Nanobody side chains at the surface of a BolA family regulator

How can a binder hold a surface that mixes small alanines, bulkier nonpolar side chains and charged groups? It has to cover the greasy parts closely without stranding a polar group away from water. That is the problem posed by this site on a BolA family transcriptional regulator from Alphaproteobacteria. All structures and binding effects here come from computation, with no measurement behind them.

Target sequence: MSAMAAAIETKLREAFAPQSLIVRDVSANHAGHAGARPGGQTHFEVEIACAAFNGLNRLAMHRAVMGQLDDEFAGTLHALNIKAKGVTED

Starting nanobody: QVQLAESGGGLVQPGGSLRLSCSASGGLFGIRSMGWYRQAPGKQRELVASINLKGGGKTNYADSVKGRFTISRDNVEKRVYLEMNNLKPEDTAVYYCNALRNYRVYWGQGTQVTVSS

Predicted structure:
């Protein structure tokens, strides 16, 4: 796990206490694209499920996740693909 | 921007009941959802129950508490409650409330619940 992936994971677990969370560094798949850097740690995927997202639309969930990562975007994080959902009603 | 305060924790015998209360500074205005979580020593914080304060008040519960715990809201007193019945030793934890407002999640400081004979 890269240092940026660990930072993202820590931030999101502290903020949302998610029921599931997966953070993937996909920087190698984007070598040569805009924002790629030597040393990587620029492109990430996040899958997150948490109860705080129940009843939110996709834009609102995206904004909530993005809003936790300002420091990371000021660093090497260039692009983040977010798959967010609430937890199922039971 | 939102300060949350939990109350109502304590020591109770197995089979007993407690009601936790969570208040938010400025009341429930603008809060989209609230939830109760718990954290036992050495474990990660886990969802207990949540309530959507928009869209009809839909609730969600962890399987381990269904039928025993009830989350509810009181818009007049501007609080969210967790009524815990038939408590078991495995329910022992620090209980936290949270709230989602303006795309940010806020956490309270927690209240201890101990279930022991």

Residues are numbered sequentially along each chain, with no antibody numbering scheme. Every edit is in the binder, and each candidate is built on and compared with the working design, the best so far.

1. This candidate combines R32W and S33E in CDR1, T59I in CDR2 and V105I in CDR3. R32 rests on target L56 and V105 on target A15 and F16, while S33 and T59 graze target A52 and E89 respectively. Are these edits predicted to weaken or strengthen the binder's grip? Result: They weaken it. No reliable binding arrangement emerges, and the loss cannot be assigned to any one edit.

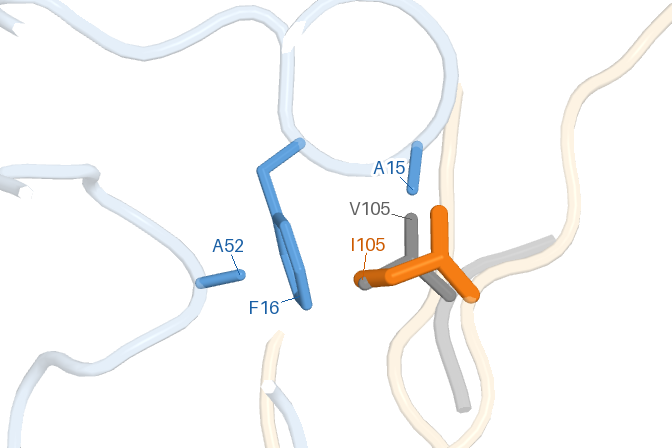
V105I beside target A15, F16 and A52, with the old side chain gray, the new one orange and target residues blue. Throughout, dashed lines are the polar contacts of just the one model drawn; the text counts only contacts that most of the models share.

2. R32Y replaces the arginine lying against target loop residue L56 with an aromatic ring. Does it confer better predicted recognition of the target? Result: No, recognition is about the same. Tyrosine also lies against L56, which suggests that this contact does not need a positive charge.

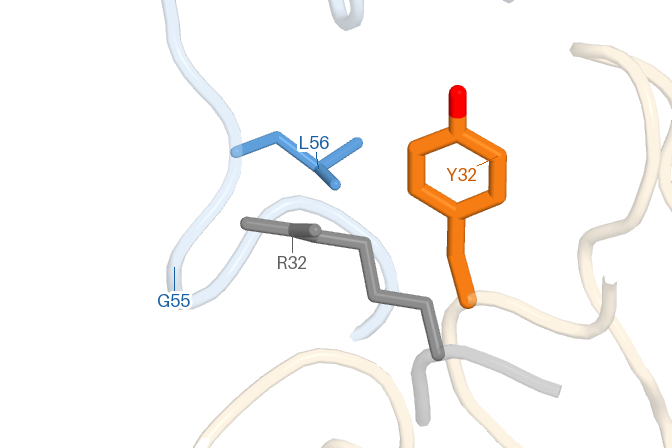
R32Y beside target G55 and L56.

3. S50T adds a methyl group to a CDR2 serine that only brushes target A51 and N54. Does it push the predicted affinity up or down? Result: Down. The binder can no longer be placed with confidence. Threonine's branch may be too much for this spot, though the contacts do not establish that.

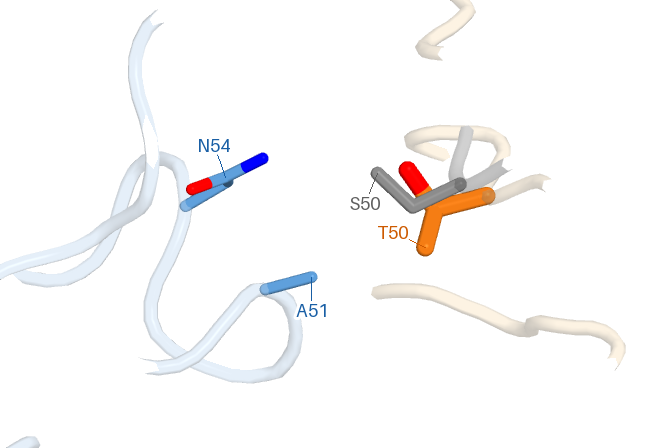
S50T beside target A51 and N54.

4. Y103F removes the hydroxyl from a CDR3 ring that covers A60, R63 and A64 on a target helix. Does it reduce predicted binding? Result: No, binding holds. Phenylalanine covers the same residues, so the ring appears to matter more than the hydroxyl.

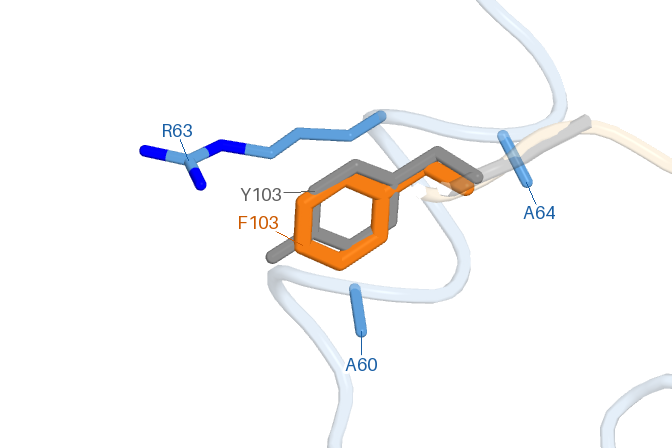
Y103F beside target A60, R63 and A64.

5. S33N, S50A, K58S and V105D come together. The serines lightly touch the target around A51, A52 and N54, CDR2's K58 forms a salt bridge with target E89, and V105 meets target A15 and F16. Is this candidate predicted to improve on the working design? Result: No, it is a large step backward, with no dependable pose. Removing a charge pair and putting a carboxylate on a nonpolar patch could both be costly, but their effects are not separated.

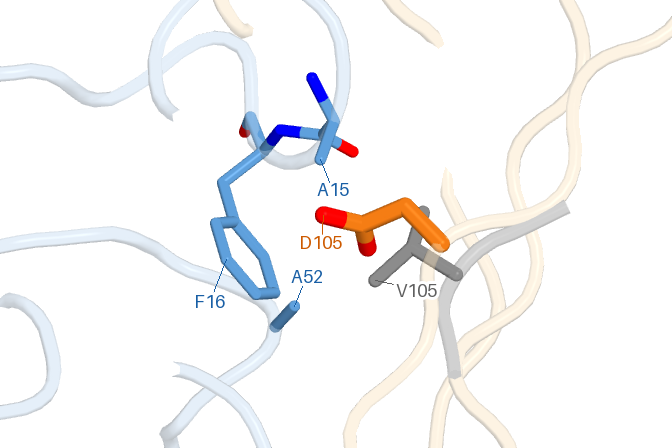
V105D, overlaid on the earlier design's pose, beside target A15, F16 and A52.

6. Y103W puts a larger, fused ring where tyrosine meets target A60, R63 and A64. Would this candidate be expected to bind less well than the working design? Result: Yes, less well. Its placement becomes uncertain. Since phenylalanine is tolerated, the indole may be too broad for this helix face.

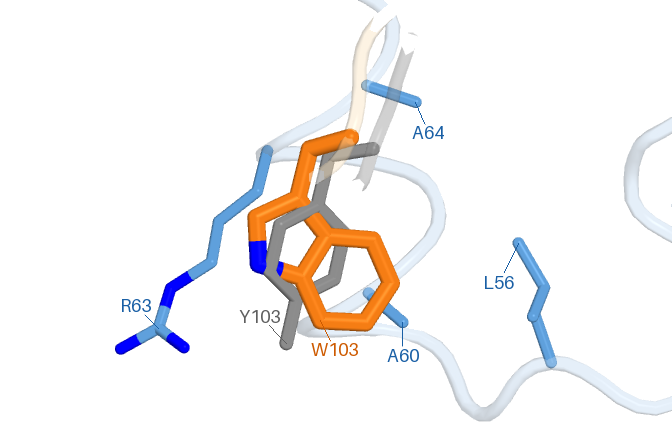
Y103W beside target L56, A60, R63 and A64.

7. V105Y exchanges the compact valine against target A15 and F16 for a long aromatic side chain. Is it predicted to weaken or strengthen the grip? Result: It weakens it greatly. No convincing complex is found, plausibly because tyrosine needs more room than the end of this target helix leaves.

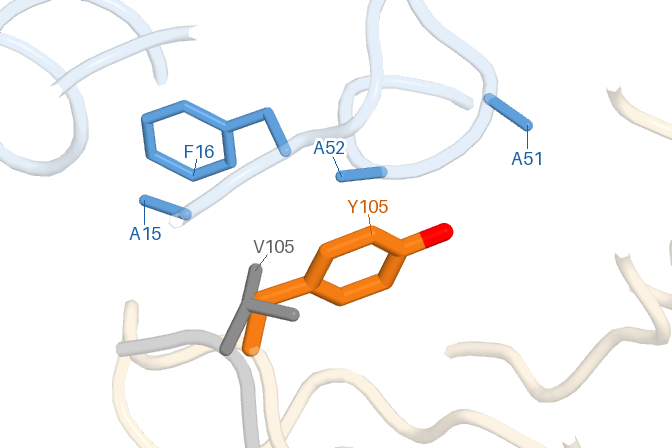
V105Y beside target A15, F16, A51 and A52.

8. L100R introduces a charge in CDR3, where leucine leans on target L56. Does it improve predicted recognition? Result: No, recognition worsens sharply, and the binder has no well-defined position. A guanidinium group is probably expensive to strip of water among such nonpolar neighbours.

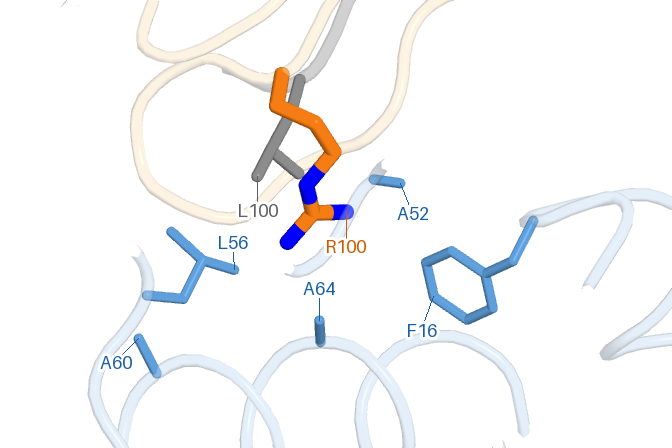
L100R beside target F16, A52, L56, A60 and A64.

9. L100F replaces that same leucine, in contact with target L56, with phenylalanine. Does the predicted affinity go up or down? Result: Up. The ring keeps L56 and also reaches target A52 and A64, while binder T59 gains a backbone-to-backbone hydrogen bond with target D90. Fuller coverage of the nonpolar patch is the likely reason. L100F joins the working design.

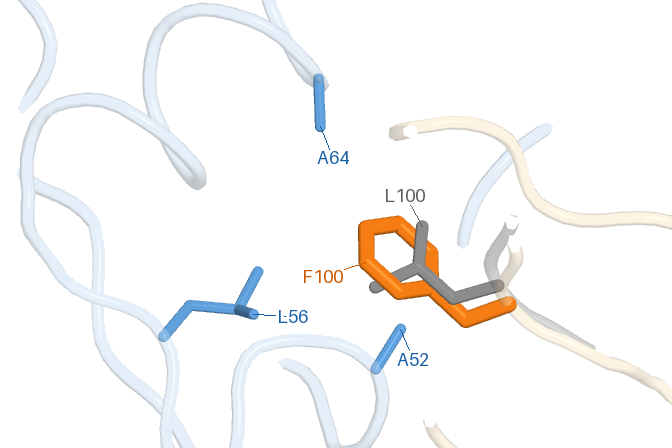
L100F beside target A52, L56 and A64.

10. This candidate carries R32V, S33Y, T59R and F100L. Beforehand, R32 contacts target L56, S33 skims target A52, T59 bonds to the target's D90 backbone, and F100 spans target A52, L56 and A64. Do the edits reduce predicted binding? Result: Yes, severely. Y33 settles against target A51 and A52, but V32 hardly reaches L56, R59 has no stable partner, and L100 retains only L56. Elsewhere, binder R104 gains a hydrogen bond to the target's G67 backbone, while binder Q44, K58 and K66 lose contacts with target R13, E89 and D90 respectively. Undoing L100F probably contributes, though its share is unknown.

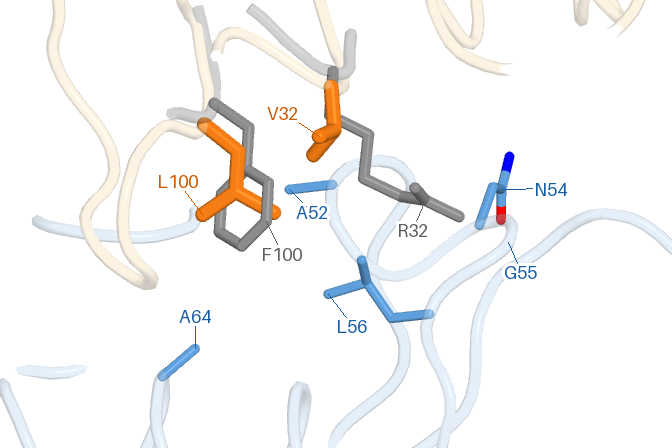
F100L and R32V beside target A52, N54, G55, L56 and A64.

11. T59N changes the CDR2 residue whose backbone bonds to target D90. Is the candidate a predicted improvement on the working design? Result: No, it is roughly equal. N59 only grazes D90, and the salt bridge from binder K66 to D90 disappears. These links to the target's tail seem to count for little.

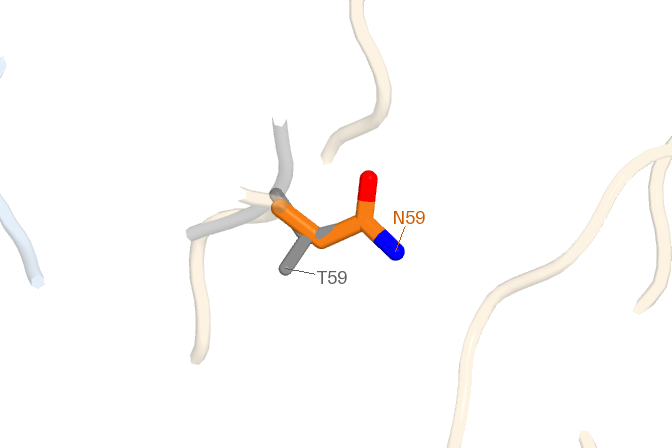
T59N, with no target residue close enough to be drawn.

12. V105Y is now made in the design containing F100, where the valine sits against target F16. Would the candidate be expected to bind less well? Result: Yes, far less well. Again no trustworthy pose emerges. The same loss in both backgrounds supports the idea that space here is limited.

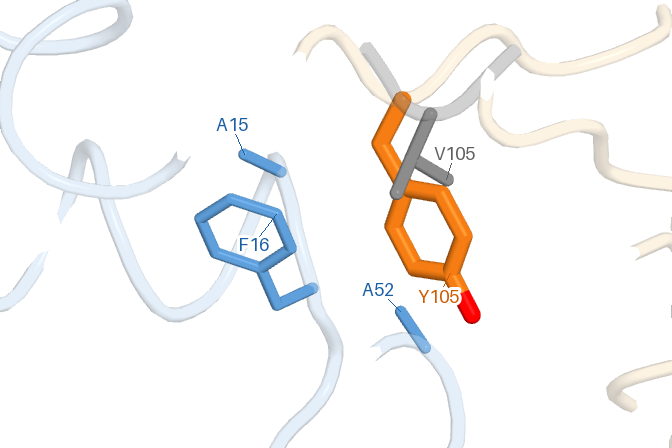
V105Y beside target A15, F16 and A52.

13. R32H places an imidazole where arginine rests on target L56. Is it predicted to weaken or strengthen the grip? Result: It strengthens it. Histidine keeps the L56 contact and hydrogen-bonds to the backbone of target N54, as binder N52 now does too, although binder T59 and K66 lose their bonds to target D90. A compact polar ring seems able to pack and bond to this loop at once, where arginine and tyrosine only pack. R32H is carried forward.

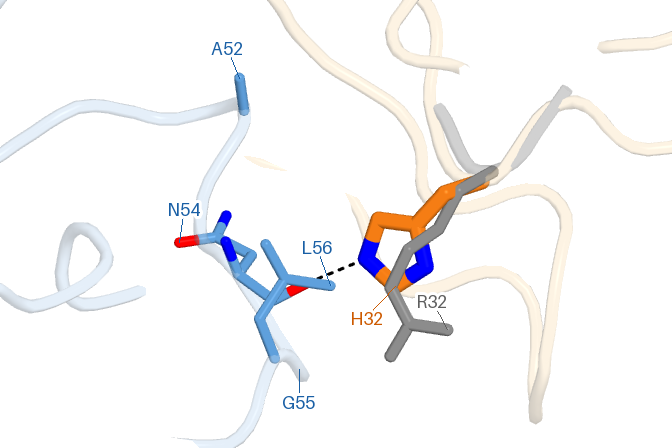
R32H beside target A52, N54, G55 and L56.

14. G57D adds an acidic side chain at a CDR2 glycine that has no lasting contact with the target. Does it confer better predicted recognition? Result: No, recognition is essentially unaffected. The aspartate finds no partner either and probably stays in water. Binder R45 loses contact with target A17 at no evident cost.

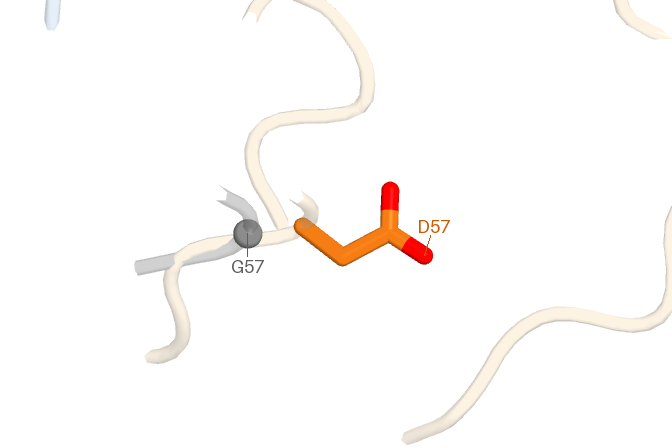
G57D, with no target residue close enough to be drawn.

15. G55E puts glutamate at another CDR2 glycine that makes no consistent target contact. Does it move the predicted affinity up or down? Result: Neither, it seems. E55 comes near the like charge of target E89, while binder Y61 gains a backbone hydrogen bond to target D90 and binder K66 regains its salt bridge there. These effects may cancel, or each may be small.

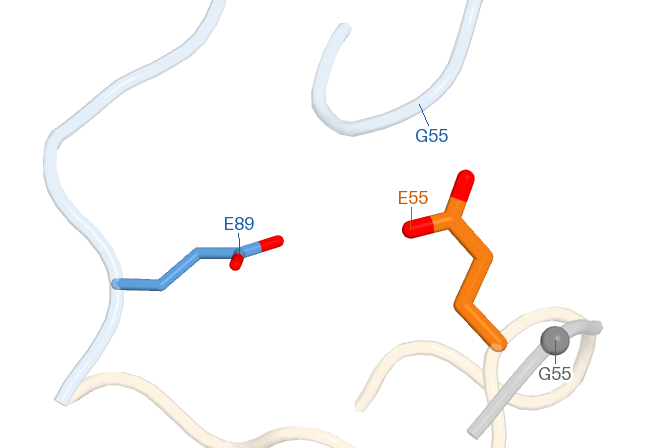
Binder edit G55E beside the target's own G55 and E89.

16. N52I, G55E and G57D in CDR2 are combined with Y103F. N52 bonds to the backbone of target N54, and the glycines have no regular partners. Y103 covers target A60, R63 and A64 and hydrogen-bonds to R63. Do these edits reduce predicted binding? Result: No, they increase it. I52 packs against target N54, F103 stays on target A60 and R63, and binder N60 gains contact with target E89. E55 and D57 make no stable contacts. N52I is a tempting explanation, since the others were each neutral earlier, but it is never tested alone and the gain belongs to the set. All four edits enter the working design.

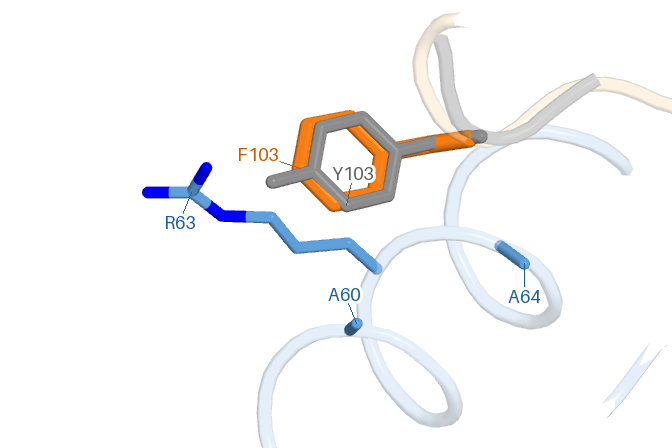
Y103F beside target A60, R63 and A64.

17. S33R swaps the small CDR1 serine that skims target A52 for a long, charged side chain. Is this a predicted improvement on the working design? Result: No, it is a major step backward. The binder cannot be positioned reliably. Arginine may be hard to accommodate against target A51 and A52, which offer no countercharge.

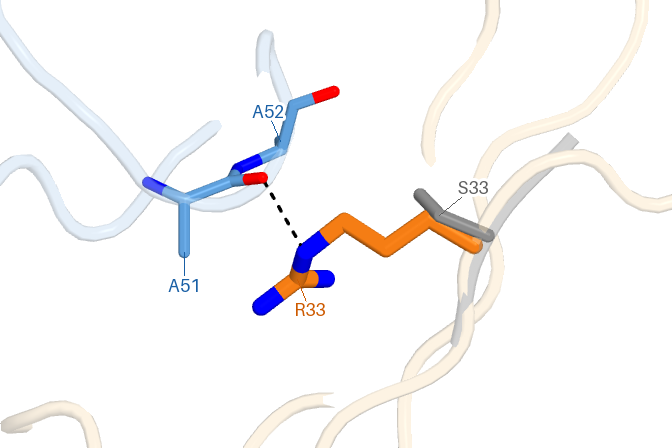
S33R beside target A51 and A52.

18. F103M replaces the ring on target A60 and R63 with a flexible thioether chain. Would the candidate be expected to bind less well? Result: Yes, much less well. Methionine touches A60, R63 and even A64, so contacts alone do not explain the loss. A rigid, flat ring may fit better against the alanines and the arginine.

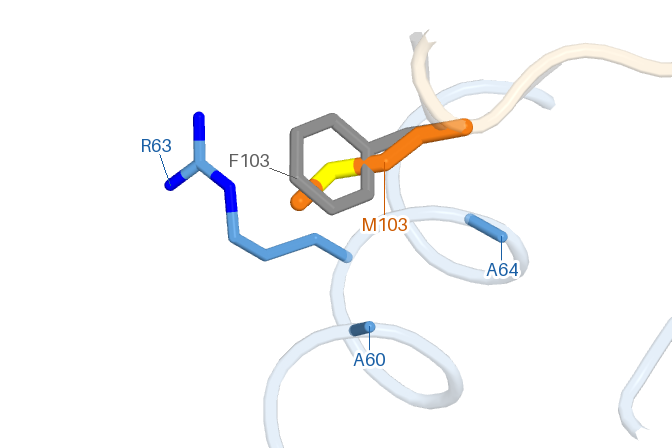
F103M beside target A60, R63 and A64.

19. F103L puts a branched aliphatic side chain in place of the ring on target A60 and R63. Is it predicted to weaken or strengthen the grip? Result: It weakens it. Leucine also reaches A60, R63 and A64, so being nonpolar and in contact is apparently not enough. The pattern suggests a preference for a single aromatic ring.

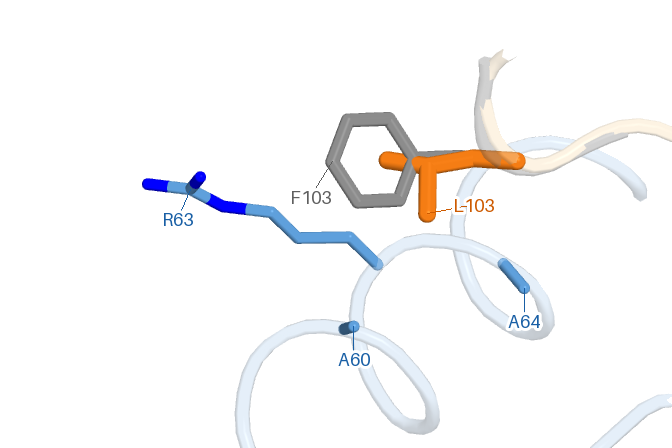
F103L beside target A60, R63 and A64.

The best design overall is candidate 16, which carries R32H, N52I, G55E, G57D, L100F and Y103F. It is predicted to bind far better than the starting nanobody, with a confidently modelled interface.

Final sequence: QVQLAESGGGLVQPGGSLRLSCSASGGLFGIHSMGWYRQAPGKQRELVASIILKEGDKTNYADSVKGRFTISRDNVEKRVYLEMNNLKPEDTAVYYCNAFRNFRVYWGQGTQVTVSS

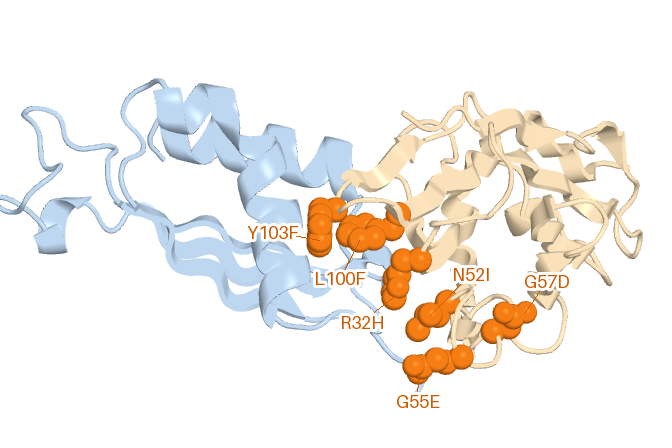
The whole final complex, with the target pale blue, the binder pale orange and side chains that differ from the start as orange spheres.

What does this target want from a binder? The predictions favor close nonpolar contact from CDR3: phenylalanine at 100 over target L56 and A64, phenylalanine or tyrosine at 103 against target A60 and R63, and a compact valine at 105 beside target F16. At binder position 32 they favor histidine, which both packs on the target's loop and bonds to its N54 backbone. Isoleucine at binder position 52 fits against target N54, though its own contribution is unknown.

The framework completes the modelled interface, although these residues were never varied. Binder Y37, R45 and W107 meet target A17, W107 bonds to the backbone of target E14 and A15, binder L47 covers target Q19 and A51, and binder N60 touches target E89.

Binder positions 55, 57 and 59 tolerate the polar edits tried singly, and bonds to target D90 appear dispensable. The predictions argue against arginine at binder positions 33 or 100, threonine at 50, tyrosine at 105, and tryptophan, methionine or leucine at 103.